Interviewer: What is the target?

Designer: It is cytochrome c oxidase subunit 2 from Acidobacteriota, possibly just one domain of it.

Interviewer: The target sequence is: MAPLRYVYVLCLAVISMGQAAPAPPPGQPPPGAPTRRIVRISAERFVFFPSRITILAGEEVEFRIKSDDTSHGFRVVGGDVNIAIPKRGKGEATVVVRLQDTGRYRFECSRMCGAGHNFMRGELIVREADGRSTP

The starting design, a 75-residue minibinder, is: DWTRDYFRRHSDNPQYRLLGEMYESALRRTGSPERAGAIMYEIVKKYARKAREAGEPEEKDYRDFLREYRREFGQ

Predicted starting complex, target first:
């Protein structure tokens, strides 16, 4: 059962990312904070771009997802991530994801967006972290 | 089925494996290889535009599919 891990990471990451906080200077990691990879995704009927994303097991990855048209959803099948993506001009969705188990996870639109909704999808690949074996 | 075969021939590219899955879903929904293929043509057009905007080399692969599709089906 992995939902609690996602919930904890989401809550902490959302609070830490506080919408008012300015971005730290580039090229210098904040002291004592974990480095977080940012992946930007655009959604439009009926595609995600990029549609294939690779992350490392145990890595915290912040997905920033915007729509170029209507509202959409972003759900990771087999995970506990399901978030609404606001329509163009209404902001972006942000979620922090950490997955321990290697494998291929499908992500898909989770909000009805038209005729192609059922095949609007992508793939999240979780690989072993370099130099560390996780069973 | 030309569209299925195209995506299978290029399935060593993981993006084309995903496109093949999308085609099969569209085929299941429409019951028509012609309609499912037309849907994939429009989807790949969007991927080509997005790849161009991002400066990604996959744009060429998407343009190749679009050109071959038009050659096969005559627009």
């Amino acid at each position: 059962m992995a939902p609690l891990r996602y919930v904890y990471v989401l809550c902490l990451a959302v609070i830490s990312m506080g919408q008012a906080a300015p971005a730290p200077p580039p090229g210098q990691p904040p002291p004592g904070a974990p480095t977080r990879r940012i992946v930007r995704i655009s959604a439009e009927r009926f595609v995600f771009f990029p549609s294939r994303i690779t992350i490392l097991a145990g890595e915290e990855v912040e997905f920033r997802i915007k729509s170029d048209d209507t509202s959409h959803g972003f759900r990771v099948v087999g995970g506990d991530v399901n978030i609404a993506i606001p329509k163009r001009g209404k902001g972006e969705a942000t979620v922090v994801v950490r997955l321990q188990d290697t494998g291929r996870y499908r992500f898909e639109c989770s909000r009805m967006c038209g005729a192609g909704h059922n095949f609007m999808r992508g793939e999240l690949i979780v690989r072993e972290a370099d130099g560390r074996s996780t069973p | 089925d030309w569209t299925r075969d195209y995506f299978r021939r290029h399935s060593d590219n993981p993006q084309y494996r995903l496109l093949g899955e999308m085609y099969e879903s569209a085929l299941r929904r429409t019951g028509s290889p012609e309609r499912a293929g037309a849907i994939m043509y429009e989807i790949v057009k969007k991927y080509a535009r997005k790849a161009r905007e991002a400066g990604e080399p996959e744009e060429k692969d998407y343009r190749d599919f679009l050109r071959e599709y038009r050659r096969e089906f005559g627009q």

Where is the site?

Designer: The binder's second and third helices face target strands and loops around Ser42 to Arg52 and Asn118 to Glu123. Every structure and binding effect here comes from computation, not measurement.

Interviewer: What happens with R35E and Y47E in the binder?

Designer: The pair is predicted to diminish binding, and the variant cannot be placed reliably. Arg35 has no lasting contact, but Tyr47 lies against the target's Val47, Phe49 and Ser51. A charge probably suits that largely nonpolar patch poorly.

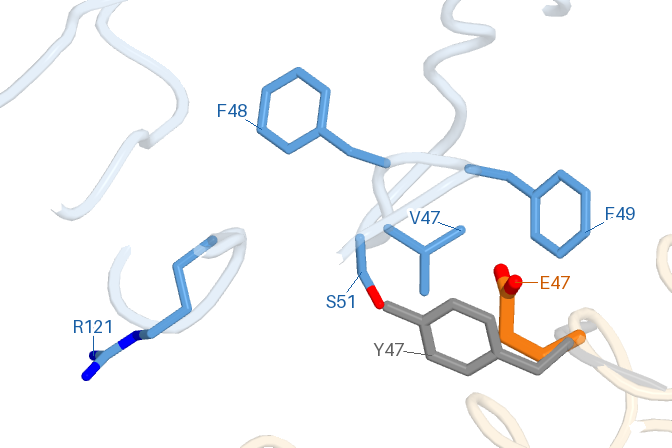
Y47E, overlaid on the parent's pose near target Val47, Phe49 and Ser51, with the old side chain gray, the new one orange and target residues blue. Here and below, any dashes link polar atoms that lie close in one sampled model; the discussion ignores those that don't recur across predictions.

Interviewer: And K50L with A54W?

Designer: This is a poorer predicted binder, with an uncertain pose. Lys50 forms salt bridges with the target's Glu44 and Asp68 and a hydrogen bond to its Ser42, which leucine cannot do. Tryptophan may also crowd target Phe49, which Ala54 only grazes.

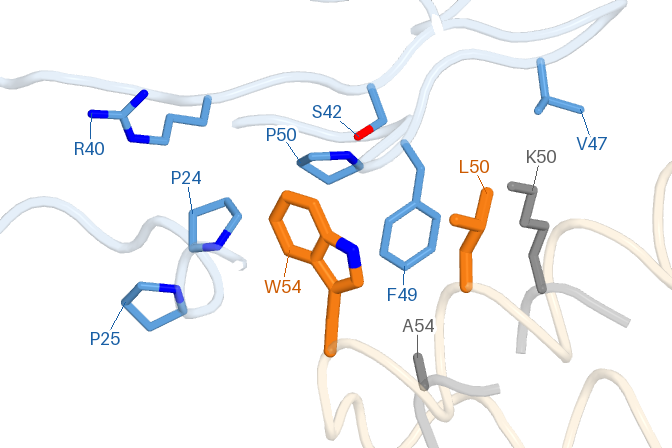
K50L and A54W near target Ser42, Val47 and Phe49.

Interviewer: What about R29E with K50H?

Designer: Together they are predicted to boost binding, making this the parent. Arg29 only brushes the target's Asn118, whereas Glu29 rests against it and forms a hydrogen bond. That may outweigh the losses: His50 keeps only the contact with target Phe49, and binder Glu21 loses its salt bridge to target Arg106.

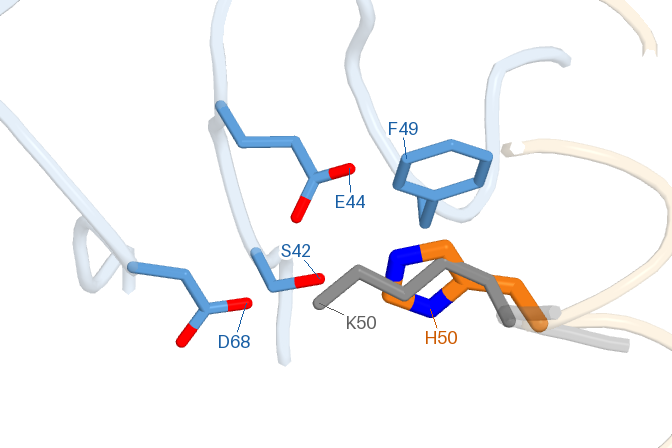
K50H beside target Ser42, Glu44, Phe49 and Asp68.

Interviewer: How do Q15M and I43A fare?

Designer: They are computed to be strongly unfavorable, leaving no dependable pose. Methionine cannot reproduce Gln15's hydrogen bond to target Ser51, and alanine is probably too small to cover the target's Val47 and Phe119 as Ile43 does.

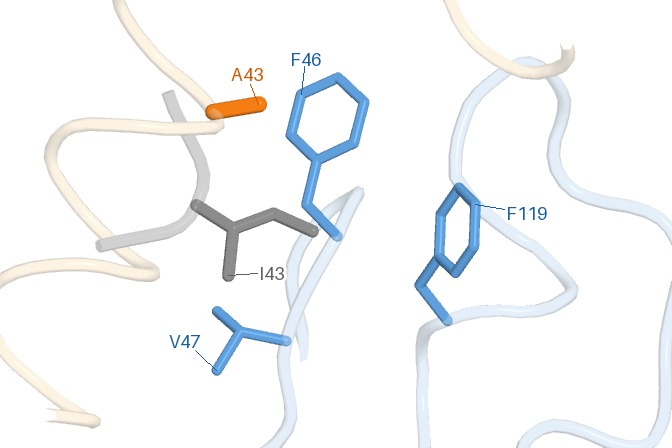
I43A facing target Phe46, Val47 and Phe119.

Interviewer: And E29P with I43N?

Designer: Predicted binding diminishes sharply, and the placement is unclear. Proline removes Glu29's hydrogen bond to target Asn118 and may distort the helix, while asparagine brings a polar amide to Ile43's hydrophobic contacts.

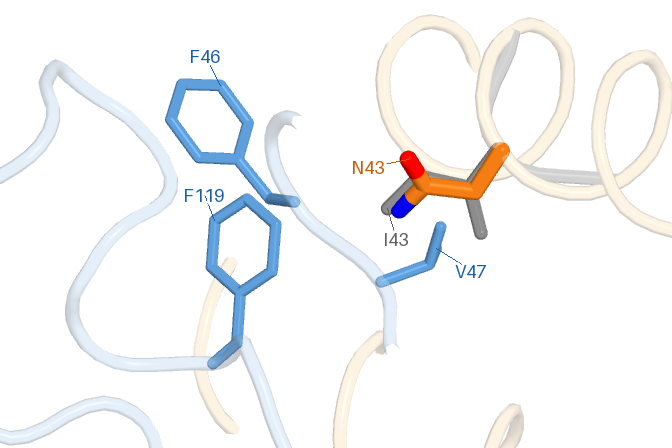
I43N on the parent's pose, near target Phe46, Val47 and Phe119.

Interviewer: What do Y47Q and E56M do?

Designer: They give a better predicted binder, which becomes the parent. Gln47 keeps tyrosine's contact with target Val47 and adds a hydrogen bond to the backbone of target Phe48. Met56 reaches target Phe49, where Glu56 had no regular partner, and binder Ala51 joins it. Binder His50 also gains a hydrogen bond to target Glu44. Either substitution could be responsible.

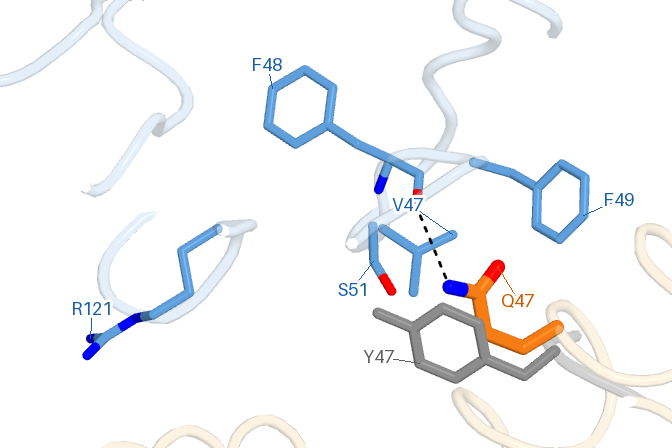
Y47Q beside target Val47, Phe48 and Phe49.

Interviewer: How about L18F and M22E?

Designer: The variant is a much poorer predicted binder, without a trustworthy pose. Leu18 nestles against the target's Ser51 and Arg121 to Glu123, and Met22 lies along that arginine. Phenylalanine may be too bulky, and glutamate, despite its complementary charge, gives up nonpolar surface.

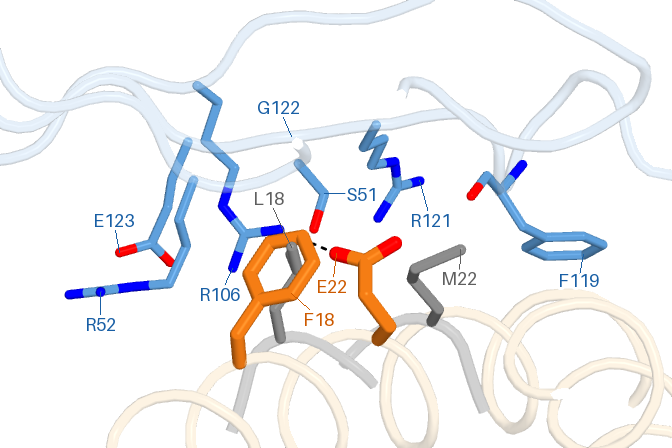
L18F and M22E near target Ser51, Arg121, Gly122 and Glu123.

Interviewer: And Q15M with Q47D?

Designer: This combination is predicted to diminish binding greatly, with no clear binding mode. Gln15's hydrogen bond to target Ser51 is again removed. Aspartate is shorter than Gln47 and sets a charge beside target Val47, which may cost the backbone hydrogen bond too.

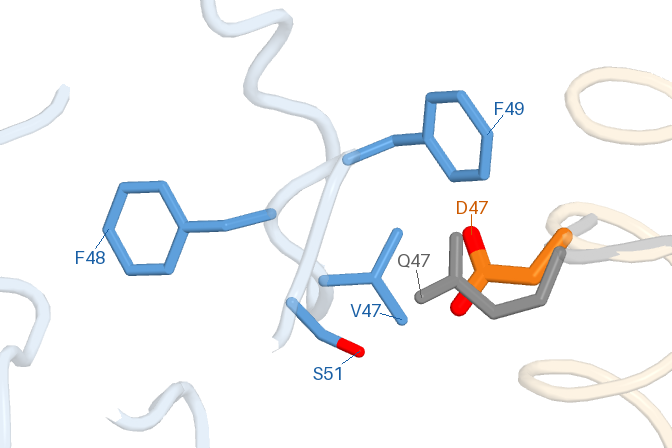
Q47D on the parent's pose, near target Val47, Phe48 and Phe49.

Interviewer: What of S25W and I43L?

Designer: They are computed to be very unfavorable, and the pose is unresolved. Ser25 touches the target's Phe119 and hydrogen-bonds to its Arg121, in a space that may not admit tryptophan. Leucine preserves Ile43's hydrophobicity but changes its shape, and its own effect cannot be separated.

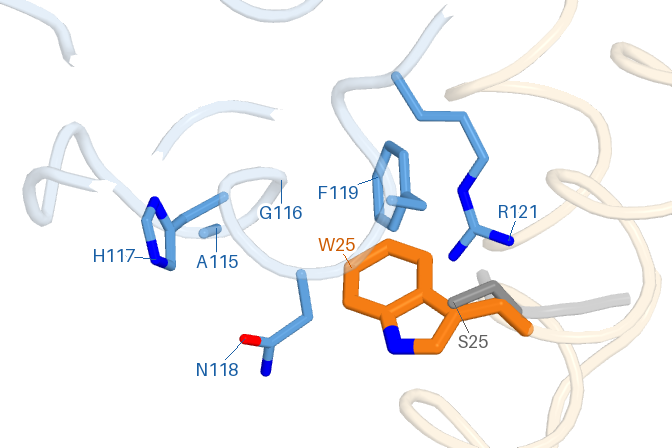
S25W on the parent's pose, near target Phe119 and Arg121.

Interviewer: And P14K with A26L?

Designer: Predicted binding falls steeply, with no reliable placement. Pro14 sits against target Arg52, which could repel a lysine. Ala26 meets target Phe119, where leucine may lack room.

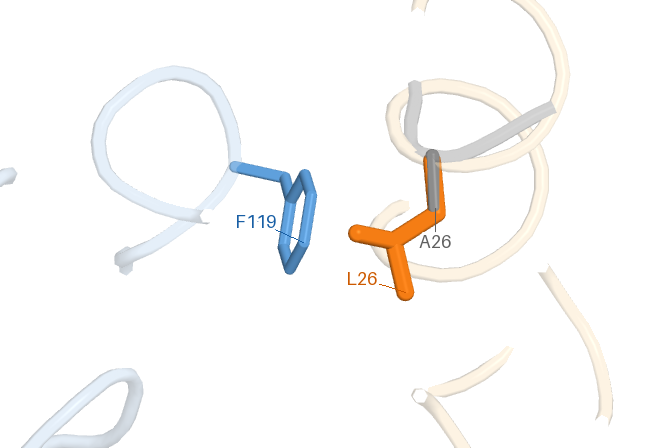
A26L on the parent's pose, beside target Phe119.

Interviewer: What comes of E29R and R49L?

Designer: A far poorer predicted binder results, its position uncertain. Glu29 only skims the target's Asn118 and Phe119 in this parent, so the clearer loss is Arg49's salt bridge to target Glu44.

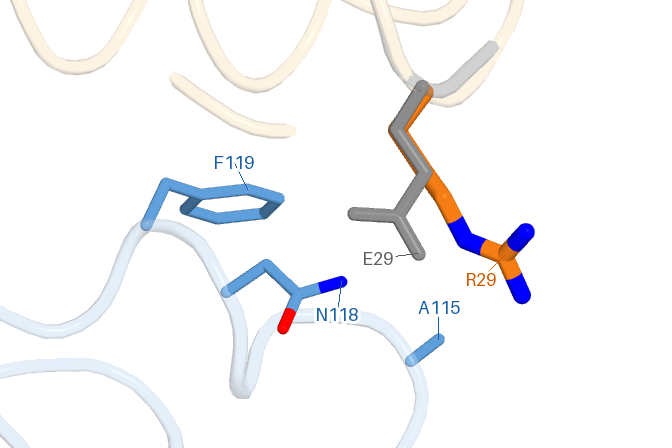
E29R on the parent's pose, near target Asn118 and Phe119.

Interviewer: How do T3F and H50K compare?

Designer: The pair is computed to be unfavorable. Lys50 trades histidine's hydrogen bond to target Glu44 for its original salt bridges and hydrogen bond, while neither residue at binder position 3 engages the target. The contacts do not explain the decline.

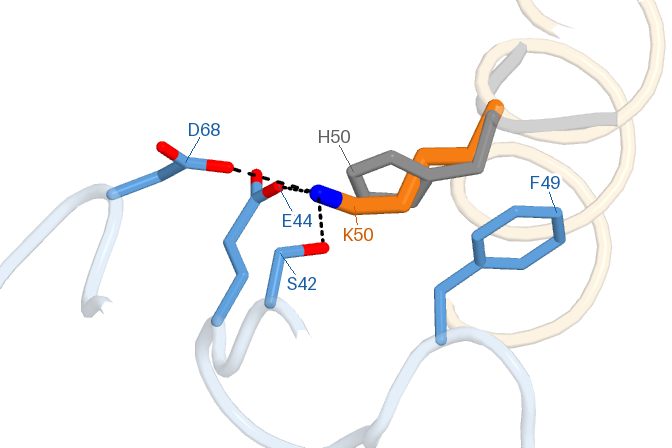
H50K near target Ser42, Glu44, Phe49 and Asp68.

Interviewer: And H50K with Q15D?

Designer: This pairing is predicted to boost binding and becomes the parent. Asp15 exchanges glutamine's hydrogen bond to target Ser51 for a salt bridge with target Arg52. Lys50 again bridges the target's Glu44 and Asp68, and binder Arg17 now pairs with target Glu123. Charge matching is a plausible reason, though H50K appears in both a gain and a loss, so its contribution is unclear.

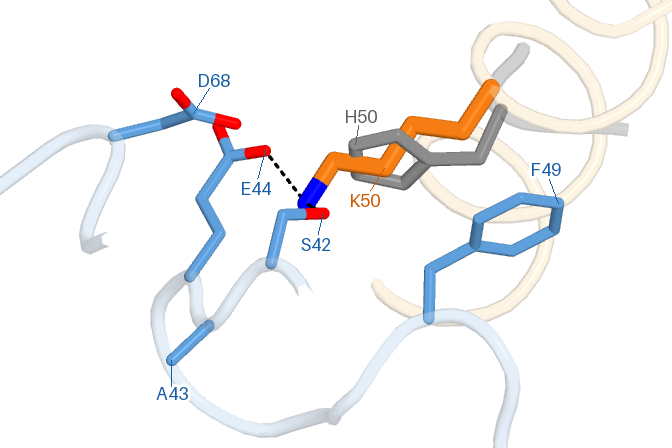
H50K among target Ser42, Ala43, Glu44, Phe49 and Asp68.

Interviewer: What about L18H and A26D?

Designer: They are computed to be highly unfavorable, and no pose is convincing. Both make a nonpolar contact polar: Leu18's around target Gly122, and Ala26's with target Phe119. Burying aspartate against that ring is probably costly.

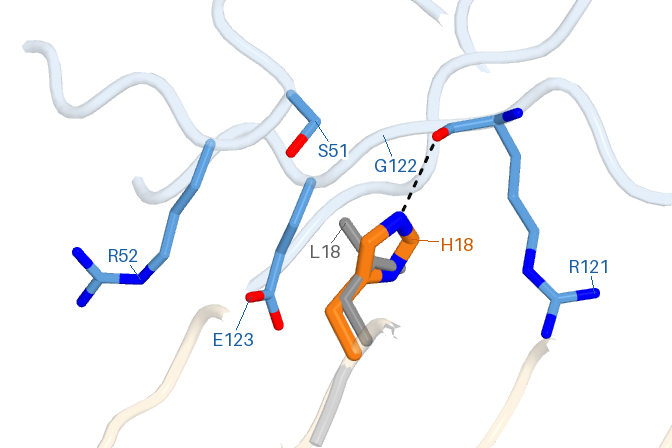
L18H near target Ser51, Arg121, Gly122 and Glu123.

Interviewer: And R17K with R49H?

Designer: The result is a much poorer predicted binder that cannot be positioned with confidence. Arg17 bridges target Glu123, albeit close to the target's positive Arg52 and Arg104, and Arg49 bridges target Glu44. Lysine keeps the charge with less reach, while histidine is shorter and mostly neutral, so either bridge could suffer.

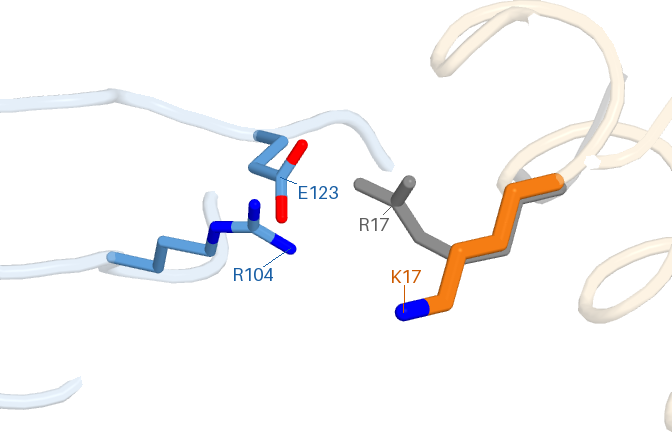
R17K beside target Arg104 and Glu123.

Interviewer: What do S11A and Y16L bring?

Designer: They are computed to be favorable and are carried into the parent. Neither position, in a loop and the second helix respectively, contacts the target consistently before or after. An effect on the binder's own fold is possible, but the contacts offer no explanation.

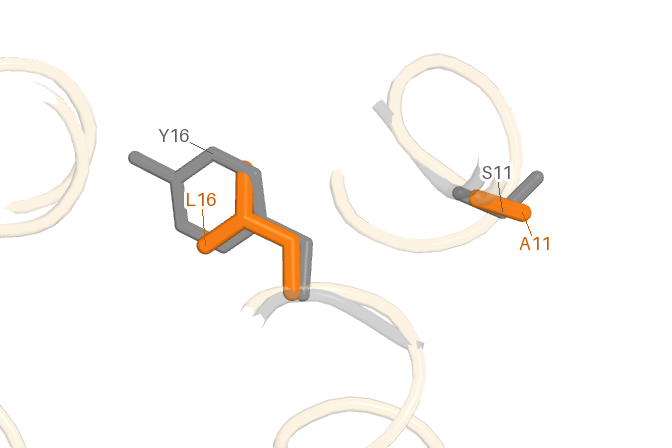
S11A and Y16L, with no target residue close enough to be drawn.

Interviewer: And L18E with K46H?

Designer: These are predicted to diminish binding markedly, leaving the pose in doubt. Glutamate puts a negative charge where Leu18 touches target Glu123. Histidine may be too short to lie along the target's Glu44 and hydrogen-bond to its Arg45 backbone as Lys46 does.

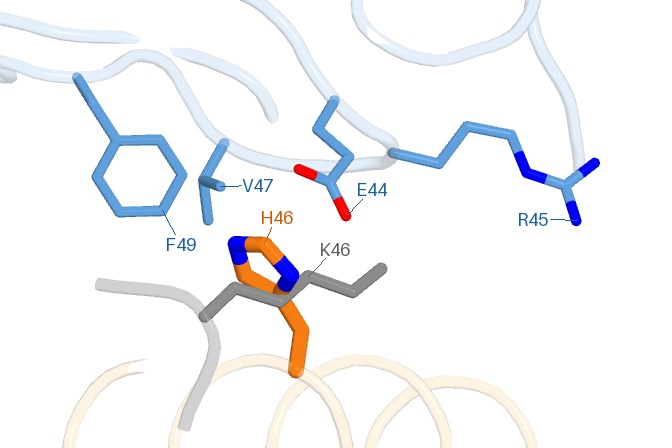
K46H near target Glu44 and Arg45.

Interviewer: How do R49Q and A51S fare?

Designer: Predicted binding drops a long way. Gln49 loses arginine's salt bridge to target Glu44, and the binder's new Ser51 scarcely reaches target Phe49, which alanine rested against. Binder Met56 loses that ring too, and Lys50 its hydrogen bond to target Ser42, suggesting a wider loosening.

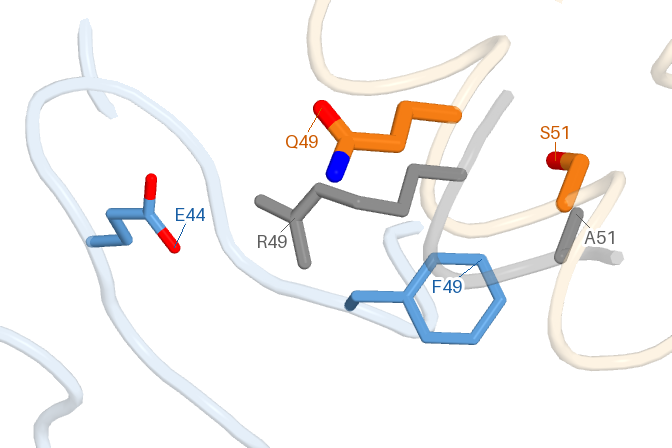
A51S and R49Q near target Glu44 and Phe49.

Interviewer: And E29K with R49A?

Designer: This variant is a far poorer predicted binder. Lys29 merely brushes the target's Ala115 and Asn118, without glutamate's hydrogen bond. Ala49 loses the salt bridge to target Glu44, and binder Gln47 slips off target Phe49.

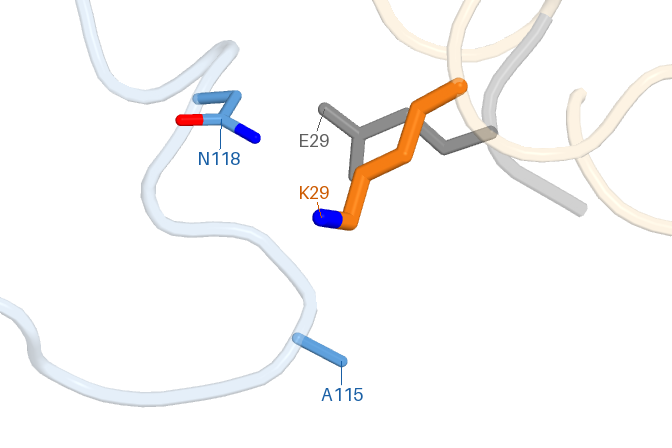
E29K near target Ala115 and Asn118.

Interviewer: Which design is best overall?

Designer: It is the one carrying S11A, Q15D, Y16L, R29E, Y47Q and E56M, with Lys50 restored. It is a far better predicted binder than the start, and its interface is modelled with confidence.

Its sequence is: DWTRDYFRRHADNPDLRLLGEMYESALRETGSPERAGAIMYEIVKKQARKAREAGMPEEKDYRDFLREYRREFGQ

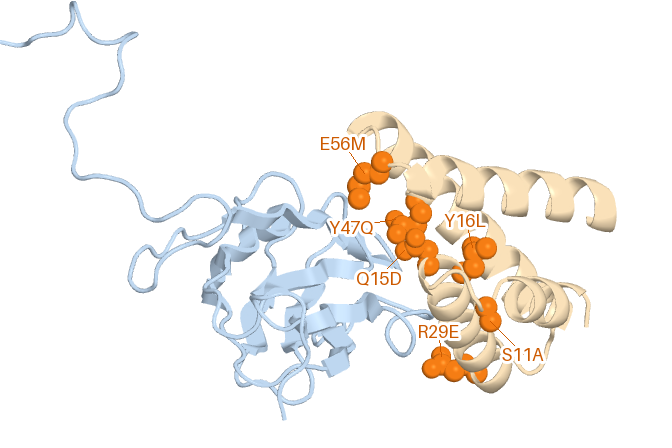
The final complex, with the target pale blue, the binder pale orange and side chains that differ from the start as orange spheres.

Interviewer: What does this target want from a binder?

Designer: The predictions favor closely fitting nonpolar contacts flanked by matched charges. The binder's Ile43, Ile39 and small Ala26 cover target Phe119, its Leu18 and Met22 lie along target Arg121, and its Ala51, Ala54 and Met56 surround target Phe49.

For polar contacts, they favor long, positive binder side chains at 46, 49 and 50 near target Glu44, and aspartate at 15 opposite target Arg52. The binder's Ser25, Glu29 and neutral Gln47 supply hydrogen bonds to the target's Arg121, Asn118 and Phe48 backbone, respectively.

They disfavor replacing the binder's Leu18, Ile43 or Arg49, adding bulk at 25 or 26, and putting an acid at 47. Because every variant changes two residues, these preferences are inferred from pairs and are not established for any single substitution.